Biochemist: The target is a Bordetella 6-phosphogluconate dehydrogenase NADP-binding domain-containing protein.

Target sequence: MDTISIIGLNDTGAHAARQLLACQPDCDITVYDRDPLRGEAFRGQATLAGSPAEALRESRLIVLALSDPHEIDRVLRRYSDGDVTVTLRGKQVLDLCPHAGDWGRQLAHAIRAAGADYRPSTARELPGLIAGAVSARSP

Starting minibinder: GKEEIEKLIQEALALFKENGVELSEYKRNAVRNIAALYAEEGIEPEVILAGFRRVAKDPAMLDMAAAYIWQEADKYEKAQKFKKGA

Backbone model:
């Protein structure tokens, strides 16, 4: 059973969760948001993570939907454009709220240096990218 | 409304039957959930059905239905913009 974690439940992240719940019924879905009321919309359908660390531990496939750079840094335990200090080895990170410019490029580099595949994506691309990732692991 | 969405679901399920594909109850529910999701988002029924048609011969491809629905939606949106721009 594959597991997918969605970190951030703004309009983009909540839409992503609804899509994946419909399109990947065989996957266990974990959701996290710093506002626990946002996670409550998914009770009974997804696992509600109590922390970013829990959401990261649960899944190899990570969907980021965070628009605030400070929140991204807190989730990844990253300080002042520095290294990501959580291990992301073997993970695939799909970023639905990618940032332009140097900050975004430095984030992508830091995530990759921490061991993950990083890809900026859109809500429309997400079902196909996830289906591909799940299919590549199934014999 | 609800009646229109149920009609769409039955039309989507019929595409598989017409291609000689028998869906498990599990996969029938997946078709229902996907069709309802995108219909509620306002995607035209003909677009949703076009996406399902691309997977109707092979139920193992059902996890690609959403991706194909979005591809058909992009085509539909571009066709509408061309008509308005012309």
């Amino acid at each position: 059973m594959d597991t997918i974690s969605i970190i951030g439940l703004n309009d983009t992240g909540a839409h992503a969760a609804r899509q994946l719940l419909a399109c990947q019924p065989d996957c266990d879905i974990t959701v996290y948001d710093r506002d626990p009321l946002r996670g409550e919309a998914f009770r009974g359908q997804a696992t509600l993570a109590g922390s970013p660390a829990e959401a990261l531990r649960e899944s190899r496939l990570i969907v980021l939907a965070l628009s605030d750079p400070h929140e991204i840094d807190r989730v990844l335990r990253r300080y002042s454009d520095g290294d990501v200090t959580v291990t992301l080895r073997g993970k695939q990170v799909l970023d639905l709220c990618p940032h332009a410019g140097d900050w975004g490029r430095q984030l992508a580099h830091a995530i990759r240096a921490a061991g993950a595949d990083y890809r900026p994506s859109t809500a429309r691309e997400l079902p196909g990218l996830i289906a591909g990732a799940v299919s590549a692991r199934s014999p | 409304g609800k009646e229109e969405i149920e009609k769409l679901i039955q039309e989507a399920l019929a595409l598989f039957k017409e291609n000689g594909v028998e869906l498990s109850e599990y996969k029938r529910n997946a078709v229902r959930n996907i069709a309802a999701l995108y219909a509620e988002e306002g995607i035209e029924p003909e677009v949703i059905l076009a996406g399902f048609r691309r997977v109707a011969k092979d139920p193992a491809m059902l996890d690609m239905a959403a991706a194909y629905i979005w591809q058909e939606a992009d085509k539909y949106e571009k066709a509408q913009k061309f008509k308005k721009g012309a």

Structural biologist: None of these binders has been made or tested, so every structure and binding effect is a prediction.

Biochemist: The first step is L37Q. The binder's L37, on helix 2, rests against target R18 and Q19. Is predicted binding up, down or flat?

Structural biologist: Far down, and no reliable complex emerges. Leucine probably covers the nonpolar stretches of those long side chains, a job that suits polar glutamine poorly. The starting design remains our template, the best so far, on which each edit is made.

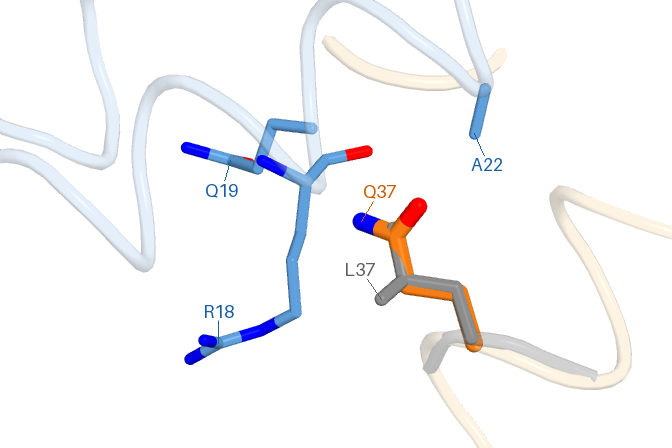
L37Q overlaid on the template's pose, with the old side chain gray, the new one orange, and target R18, Q19 and A22 blue. Here and below, any dashes link polar atoms that lie close in one sampled model; the text counts only contacts that most of the models share.

Biochemist: Next come D63T and D74R, on helix 4. D63 touches target A131, and D74 forms a salt bridge with target R124. Tighter or looser than the template?

Structural biologist: Much looser in the prediction, with no convincing placement. Putting a positive charge beside R124 could cause repulsion, though the edits aren't separated.

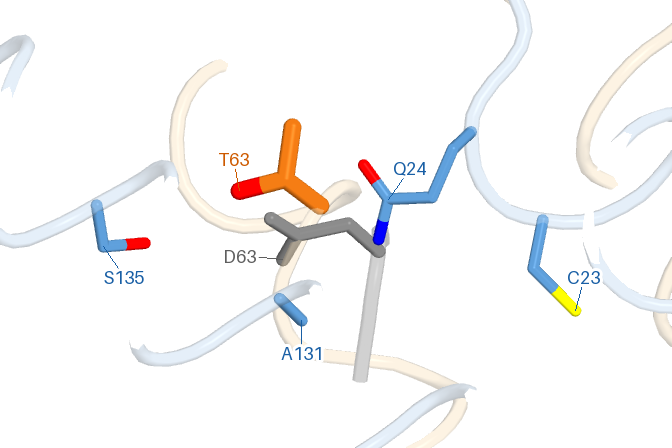
D63T with target C23, Q24, A131 and S135.

Biochemist: A30Q changes a helix 2 alanine that has no steady target contact. Stronger binder, weaker binder or no change?

Structural biologist: A much stronger predicted binder. Q30 hydrogen-bonds to the backbone of target C23 and lies against target P25. Glutamine seems to span a gap that alanine cannot, reaching the spot where a target helix gives way to a loop. A30Q joins the template.

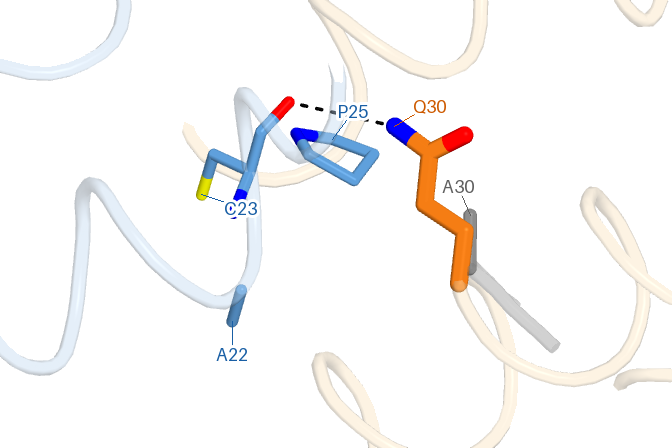
A30Q with target A22, C23 and P25.

Biochemist: The binder's A67, on helix 4, only grazes target P127 and G128. Would A67Y leave binding unaffected?

Structural biologist: No, predicted binding drops sharply. Y67 finds no lasting contact. Its neighbors gain some, including M64 with target A131, but the binder's E77 loses its salt bridge to target R124. The ring may be too bulky, shifting how the helix sits.

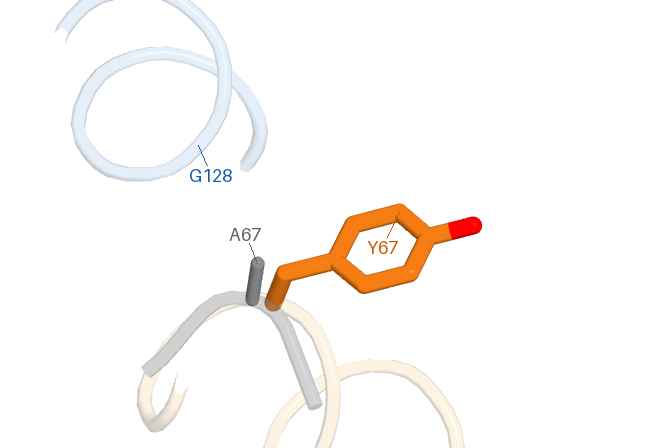
A67Y with target G128.

Biochemist: True or false: A67L, at that same lightly touching alanine, strengthens binding.

Structural biologist: False; computed binding is far weaker. Leucine also fails to engage the target, and the E77 bridge goes again. With both an aromatic and an aliphatic replacement faring badly, I infer that this position needs to stay small.

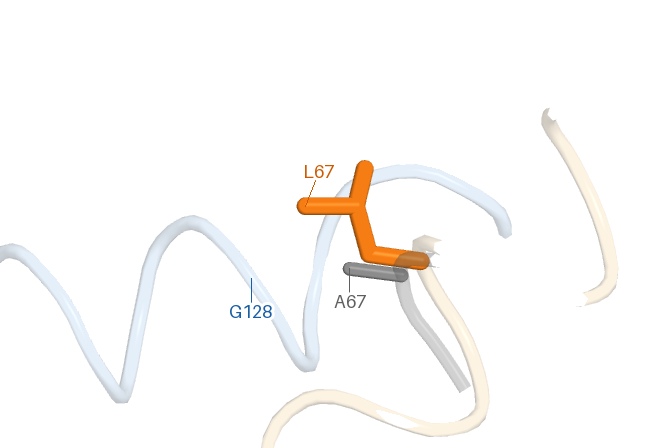
A67L with target G128.

Biochemist: Now Y26K with W70F. The binder's Y26, on helix 2, lies against target P25 and D26, hydrogen-bonding to their backbone and the aspartate side chain. W70, on helix 4, hydrogen-bonds to target Q19 and leans on target R124. Is this a stronger binder?

Structural biologist: Yes, it's predicted to be stronger. K26 forms a salt bridge with target D26, while F70 stays against R124 and adds a backbone hydrogen bond to it. The E77 bridge is lost. Pairing charges at the target loop may help, but either edit could be responsible. Both enter the template.

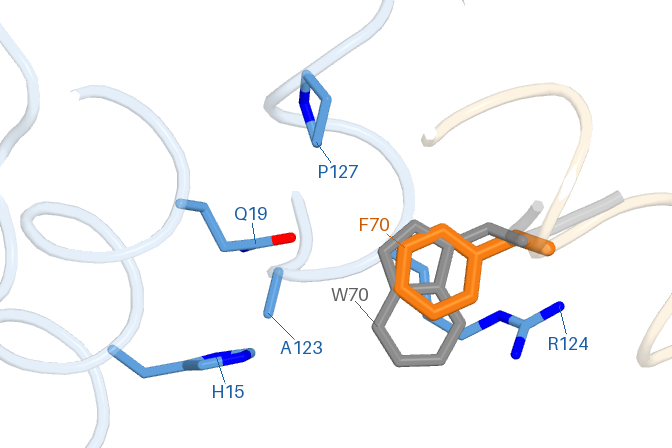
W70F with target H15, Q19, A123, R124 and P127.

Biochemist: N33L and Y38H are both on helix 2. N33 touches target A22, and Y38 lies against target Q19 and hydrogen-bonds to it. Does binding go up, go down or stay flat?

Structural biologist: Steeply down in the prediction, leaving no trustworthy pose to inspect. Histidine may be too short to replace tyrosine's bond to Q19, although N33L could also contribute.

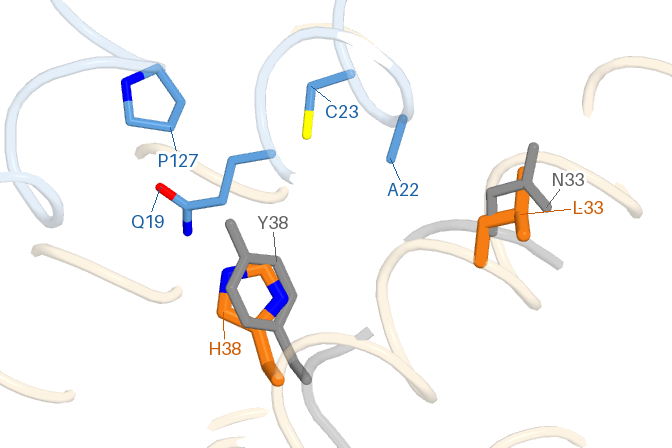
Y38H and N33L with target Q19, A22, C23 and P127.

Biochemist: K26T replaces the lysine paired with target D26. Is that variant tighter or looser?

Structural biologist: Neither; predicted affinity about matches the template's. T26 touches target P25, and the binder's D63 picks up target A131. Those contacts may offset the lost salt bridge, which appears dispensable. The template keeps K26.

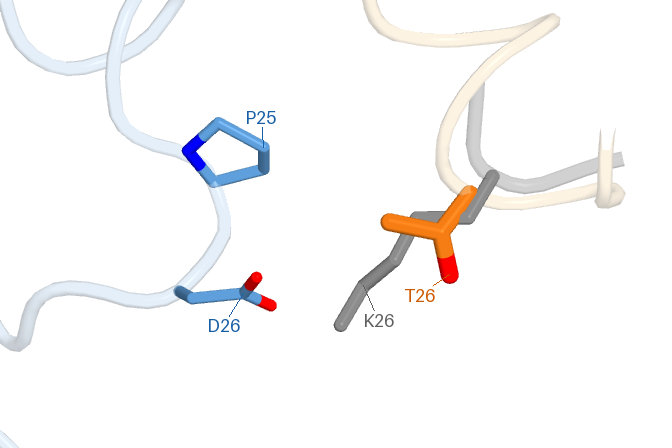
K26T with target P25 and D26.

Biochemist: Take Q30K with D63P. Q30 holds the target's C23 backbone and touches P25, while D63 in this template rests on target Q24. Stronger, weaker or unchanged?

Structural biologist: Much weaker, as modelled, with no dependable binding arrangement. Losing glutamine's fit at C23 is plausible, given what A30Q contributes, but this step can't distinguish that from an effect of proline.

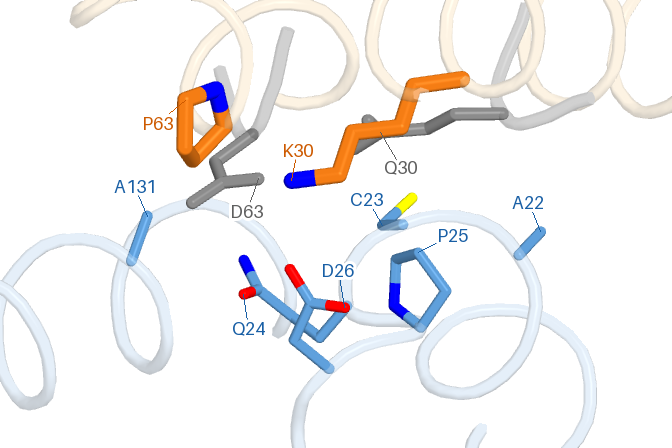
Q30K and D63P with target C23, Q24, P25 and A131.

Biochemist: On helix 4, A66 contacts target P127, and F70 has its packing and backbone bond with target R124. Would A66Y plus F70E leave binding as it is?

Structural biologist: No, expected binding falls a long way, and the binder's placement becomes uncertain. Glutamate might seem a good partner for arginine, but R124 may favor a broad ring alongside it. Tyrosine could also crowd P127.

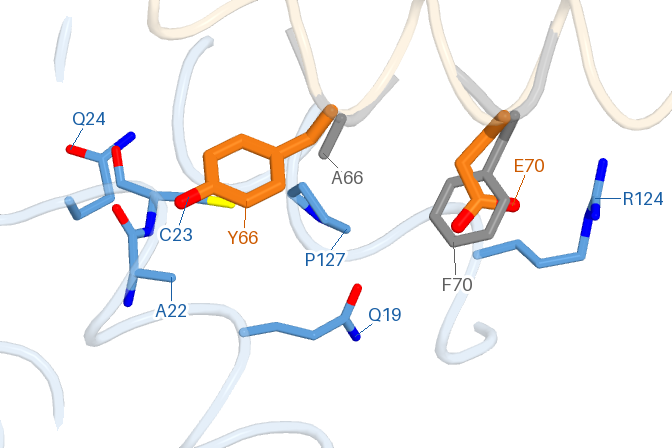
F70E and A66Y overlaid on the template's pose, with target Q19, C23, R124 and P127.

Biochemist: F70R alone replaces that ring beside target R124. True or false: binding improves.

Structural biologist: False; it's predicted to weaken greatly, and no clear pose results. Here position 70 alone is responsible. Arginine removes the aromatic surface and probably brings like charges together.

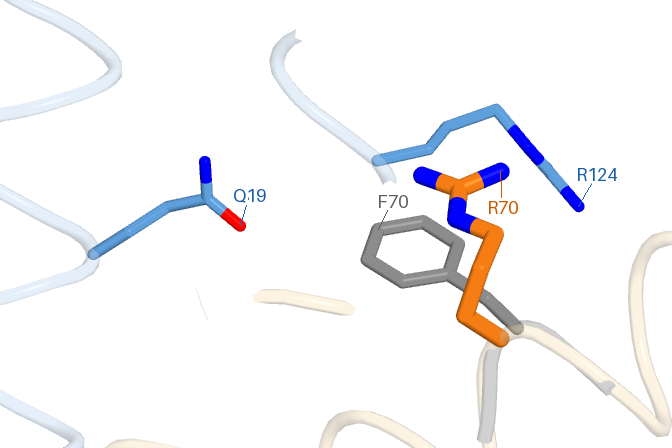
F70R overlaid on the template's pose, with target Q19 and R124.

Biochemist: D63N and A66Y change the residues touching target Q24 and P127, respectively. Does the pair bind more strongly?

Structural biologist: No, far more weakly by prediction. Yet N63 hydrogen-bonds to Q24, and Y66 contacts target C23, P127 and G128, bonding to the G128 backbone. Meanwhile, the binder loses E41's packing against target H15 and F70's backbone bond to target R124. Tyrosine may gain local contacts while disturbing the wider fit, though it isn't tested alone.

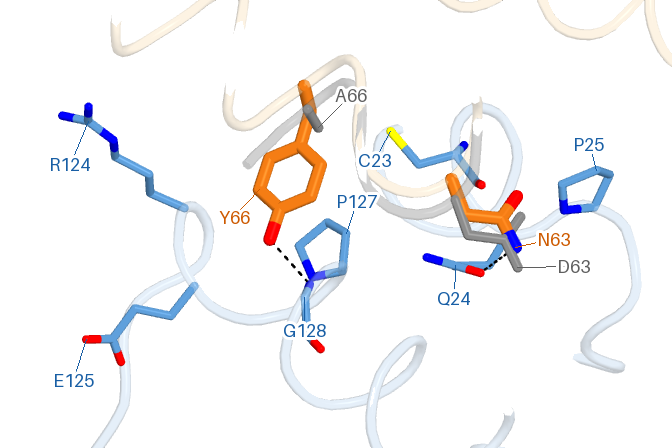
A66Y and D63N with target C23, Q24, P127 and G128.

Biochemist: L37A and F70V shorten the leucine on target R18 and Q19 and the side chain on target R124. Up, down or flat?

Structural biologist: Computed binding is far down. A37 merely brushes target Q19 and A22, although V70 still meets R124. The binder's Y38 trades its Q19 bond for the R124 backbone, I34 leaves A22, and A66 leaves target P127. The smaller side chains seem to let the interface settle into a poorer arrangement.

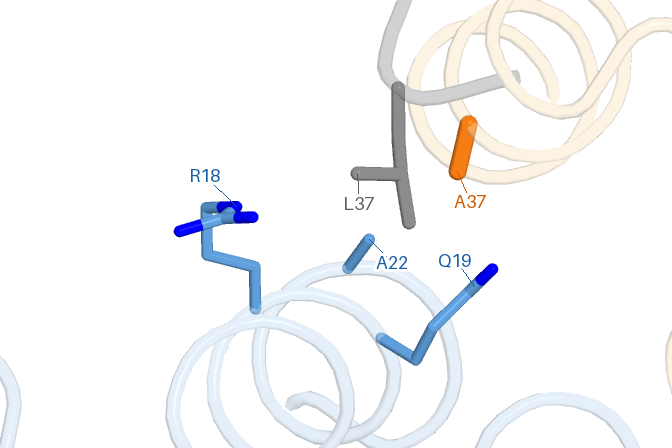
L37A with target R18, Q19 and A22.

Biochemist: The binder's M64, on helix 4, lies against target A131. Is M64D tighter or looser?

Structural biologist: Much looser, the prediction says. D64 hardly reaches A131, and a new backbone bond from binder D63 to target Q24 doesn't compensate. A short, charged side chain is probably a poor substitute for methionine against alanine's methyl group.

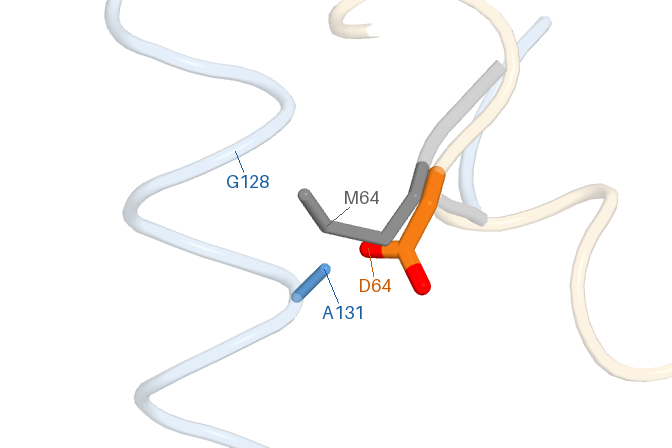
M64D with target G128 and A131.

Biochemist: How would you sort Y38F with F70W: stronger, weaker or no change? Y38 hydrogen-bonds to target Q19, and F70 sits against target R124.

Structural biologist: Predicted to be weaker, by a wide margin. F38 scarcely contacts Q19, although W70 bonds to it and the binder's E77 regains its bridge to R124. Since earlier templates accommodate tryptophan, I suspect the missing tyrosine hydroxyl.

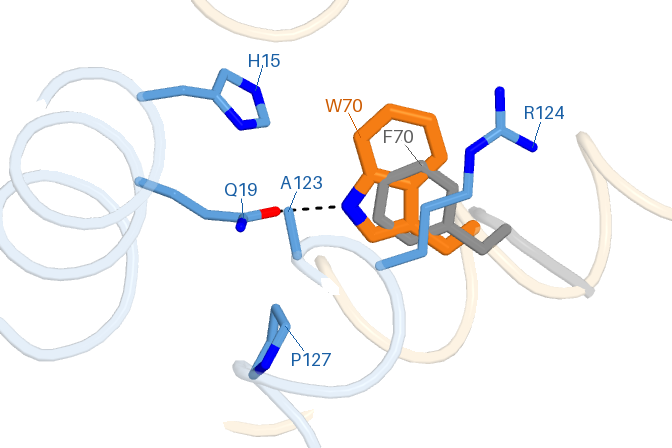
F70W with target H15, Q19, A123, R124 and P127.

Biochemist: Y38S and D63E alter the binder's contacts with target Q19 and Q24, respectively. Is binding unaffected?

Structural biologist: No, modelled binding drops heavily. S38 has no stable partner, while E63 makes a backbone bond to Q24. The binder's E41 and I43 now meet target R124, as I34 loses target A22 and L37 loses target R18. That suggests helix 2 shifts, perhaps because it lacks the tyrosine's support.

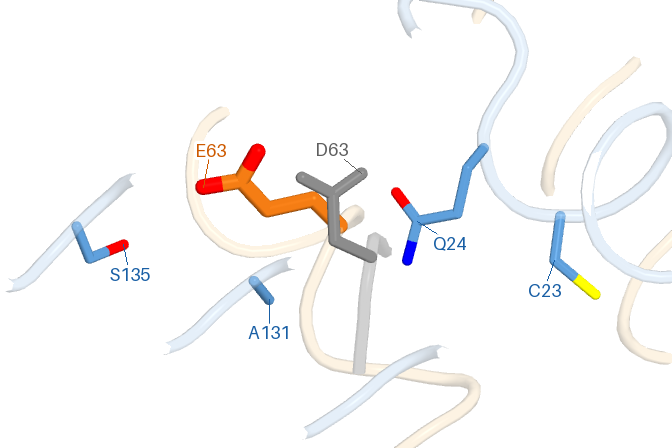
D63E with target C23, Q24, A131 and S135.

Biochemist: K26Q and F70L replace the lysine bridging to target D26 and the ring against target R124. True or false: they strengthen binding.

Structural biologist: False; predicted binding is much weaker. Q26 hydrogen-bonds to D26 and L70 touches target R124 and P127, but the binder's I34 loses target C23. Since position 26 tolerates threonine, losing the ring at 70 is the likelier cause.

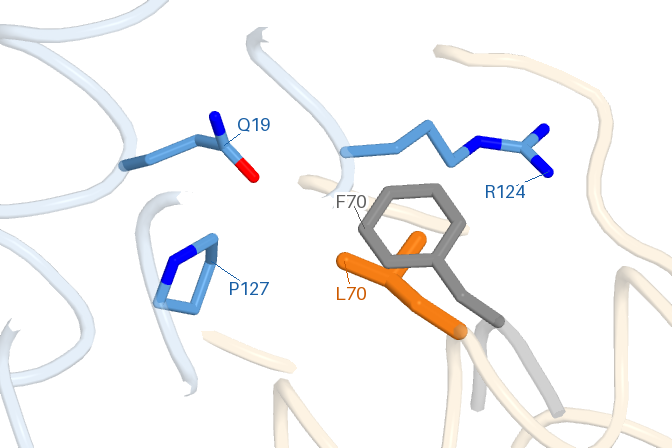
F70L with target Q19, R124 and P127.

Biochemist: L37Y with F70N changes the leucine on target R18 and Q19, and again the ring on target R124. Is this a stronger binder?

Structural biologist: No, it's expected to be far weaker. Y37 keeps both partners, reaches target A22 and hydrogen-bonds to target H15. N70 bonds to Q19 and the R124 backbone. However, the binder's E41 loses H15 and I34 loses A22. Polar groups must shed water to pair up, so the new bonds may not repay those losses and the missing ring at 70.

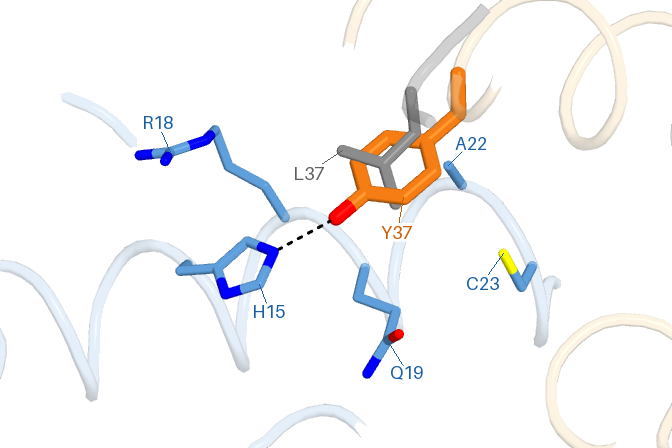
L37Y with target H15, R18, Q19, A22 and C23.

Biochemist: Now D63P with F70W. D63 rests on target Q24, and F70 has its packing and backbone bond with target R124. Up, down or flat?

Structural biologist: Predicted binding is up. W70 hydrogen-bonds to target Q19 and lies against target R124 and P127, and the binder's E77 bridge returns. P63 only skims target C23, Q24, P127 and A131. Tryptophan offers both a broad ring and a hydrogen-bond donor, while proline may steady the beginning of helix 4. Neither gets sole credit, and both enter the template.

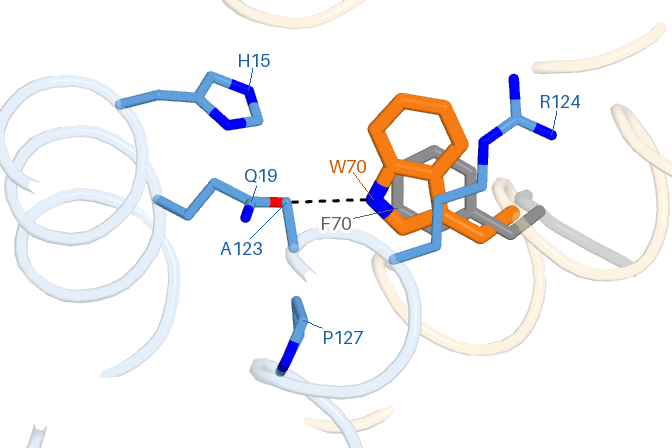
F70W with target H15, Q19, A123, R124 and P127.

Biochemist: Which design is best overall?

Structural biologist: This template, which is predicted to bind far better than the start. It carries Y26K, A30Q and D63P, with position 70 back at tryptophan.

Final sequence: GKEEIEKLIQEALALFKENGVELSEKKRNQVRNIAALYAEEGIEPEVILAGFRRVAKDPAMLPMAAAYIWQEADKYEKAQKFKKGA

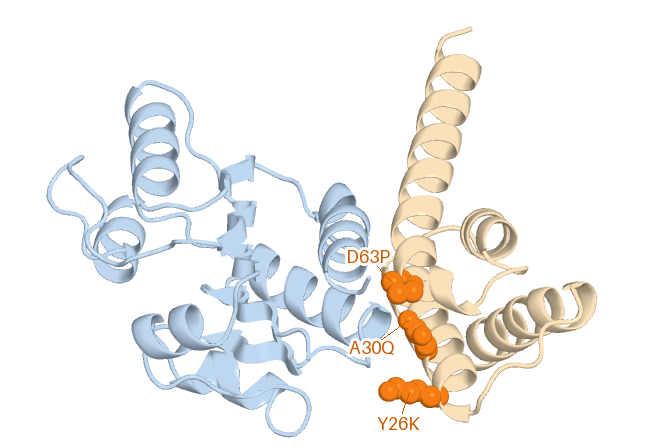
The whole final complex, with the target pale blue, the binder pale orange and side chains that differ from the start as orange spheres.

Biochemist: So what does this target want from a binder?

Structural biologist: On binder helix 2, the predictions favor glutamine at 30 to reach the target's C23 backbone, and leucine at 37 against target R18 and Q19. Single edits support both. Paired edits suggest keeping tyrosine at 38, with its hydroxyl available to Q19. Around them, binder N33 and I34 cover target A22, and E41 bonds to target H15. Position 26 accepts lysine or threonine.

On helix 4, they favor an aromatic ring at 70 against target R124, methionine over aspartate at 64 beside target A131, and small residues at 67 and probably 66. Proline at 63 does well alongside W70, and E77 supplies a salt bridge to R124, though one improved template lacks it.

The changes to avoid are polar replacements for the nonpolar contacts at 37 and 64, extra bulk facing target P127 and G128, and probably positive charge near R124. Added contacts often accompany worse predicted binding here, so a new side chain should reach the target while preserving the fit of both helices.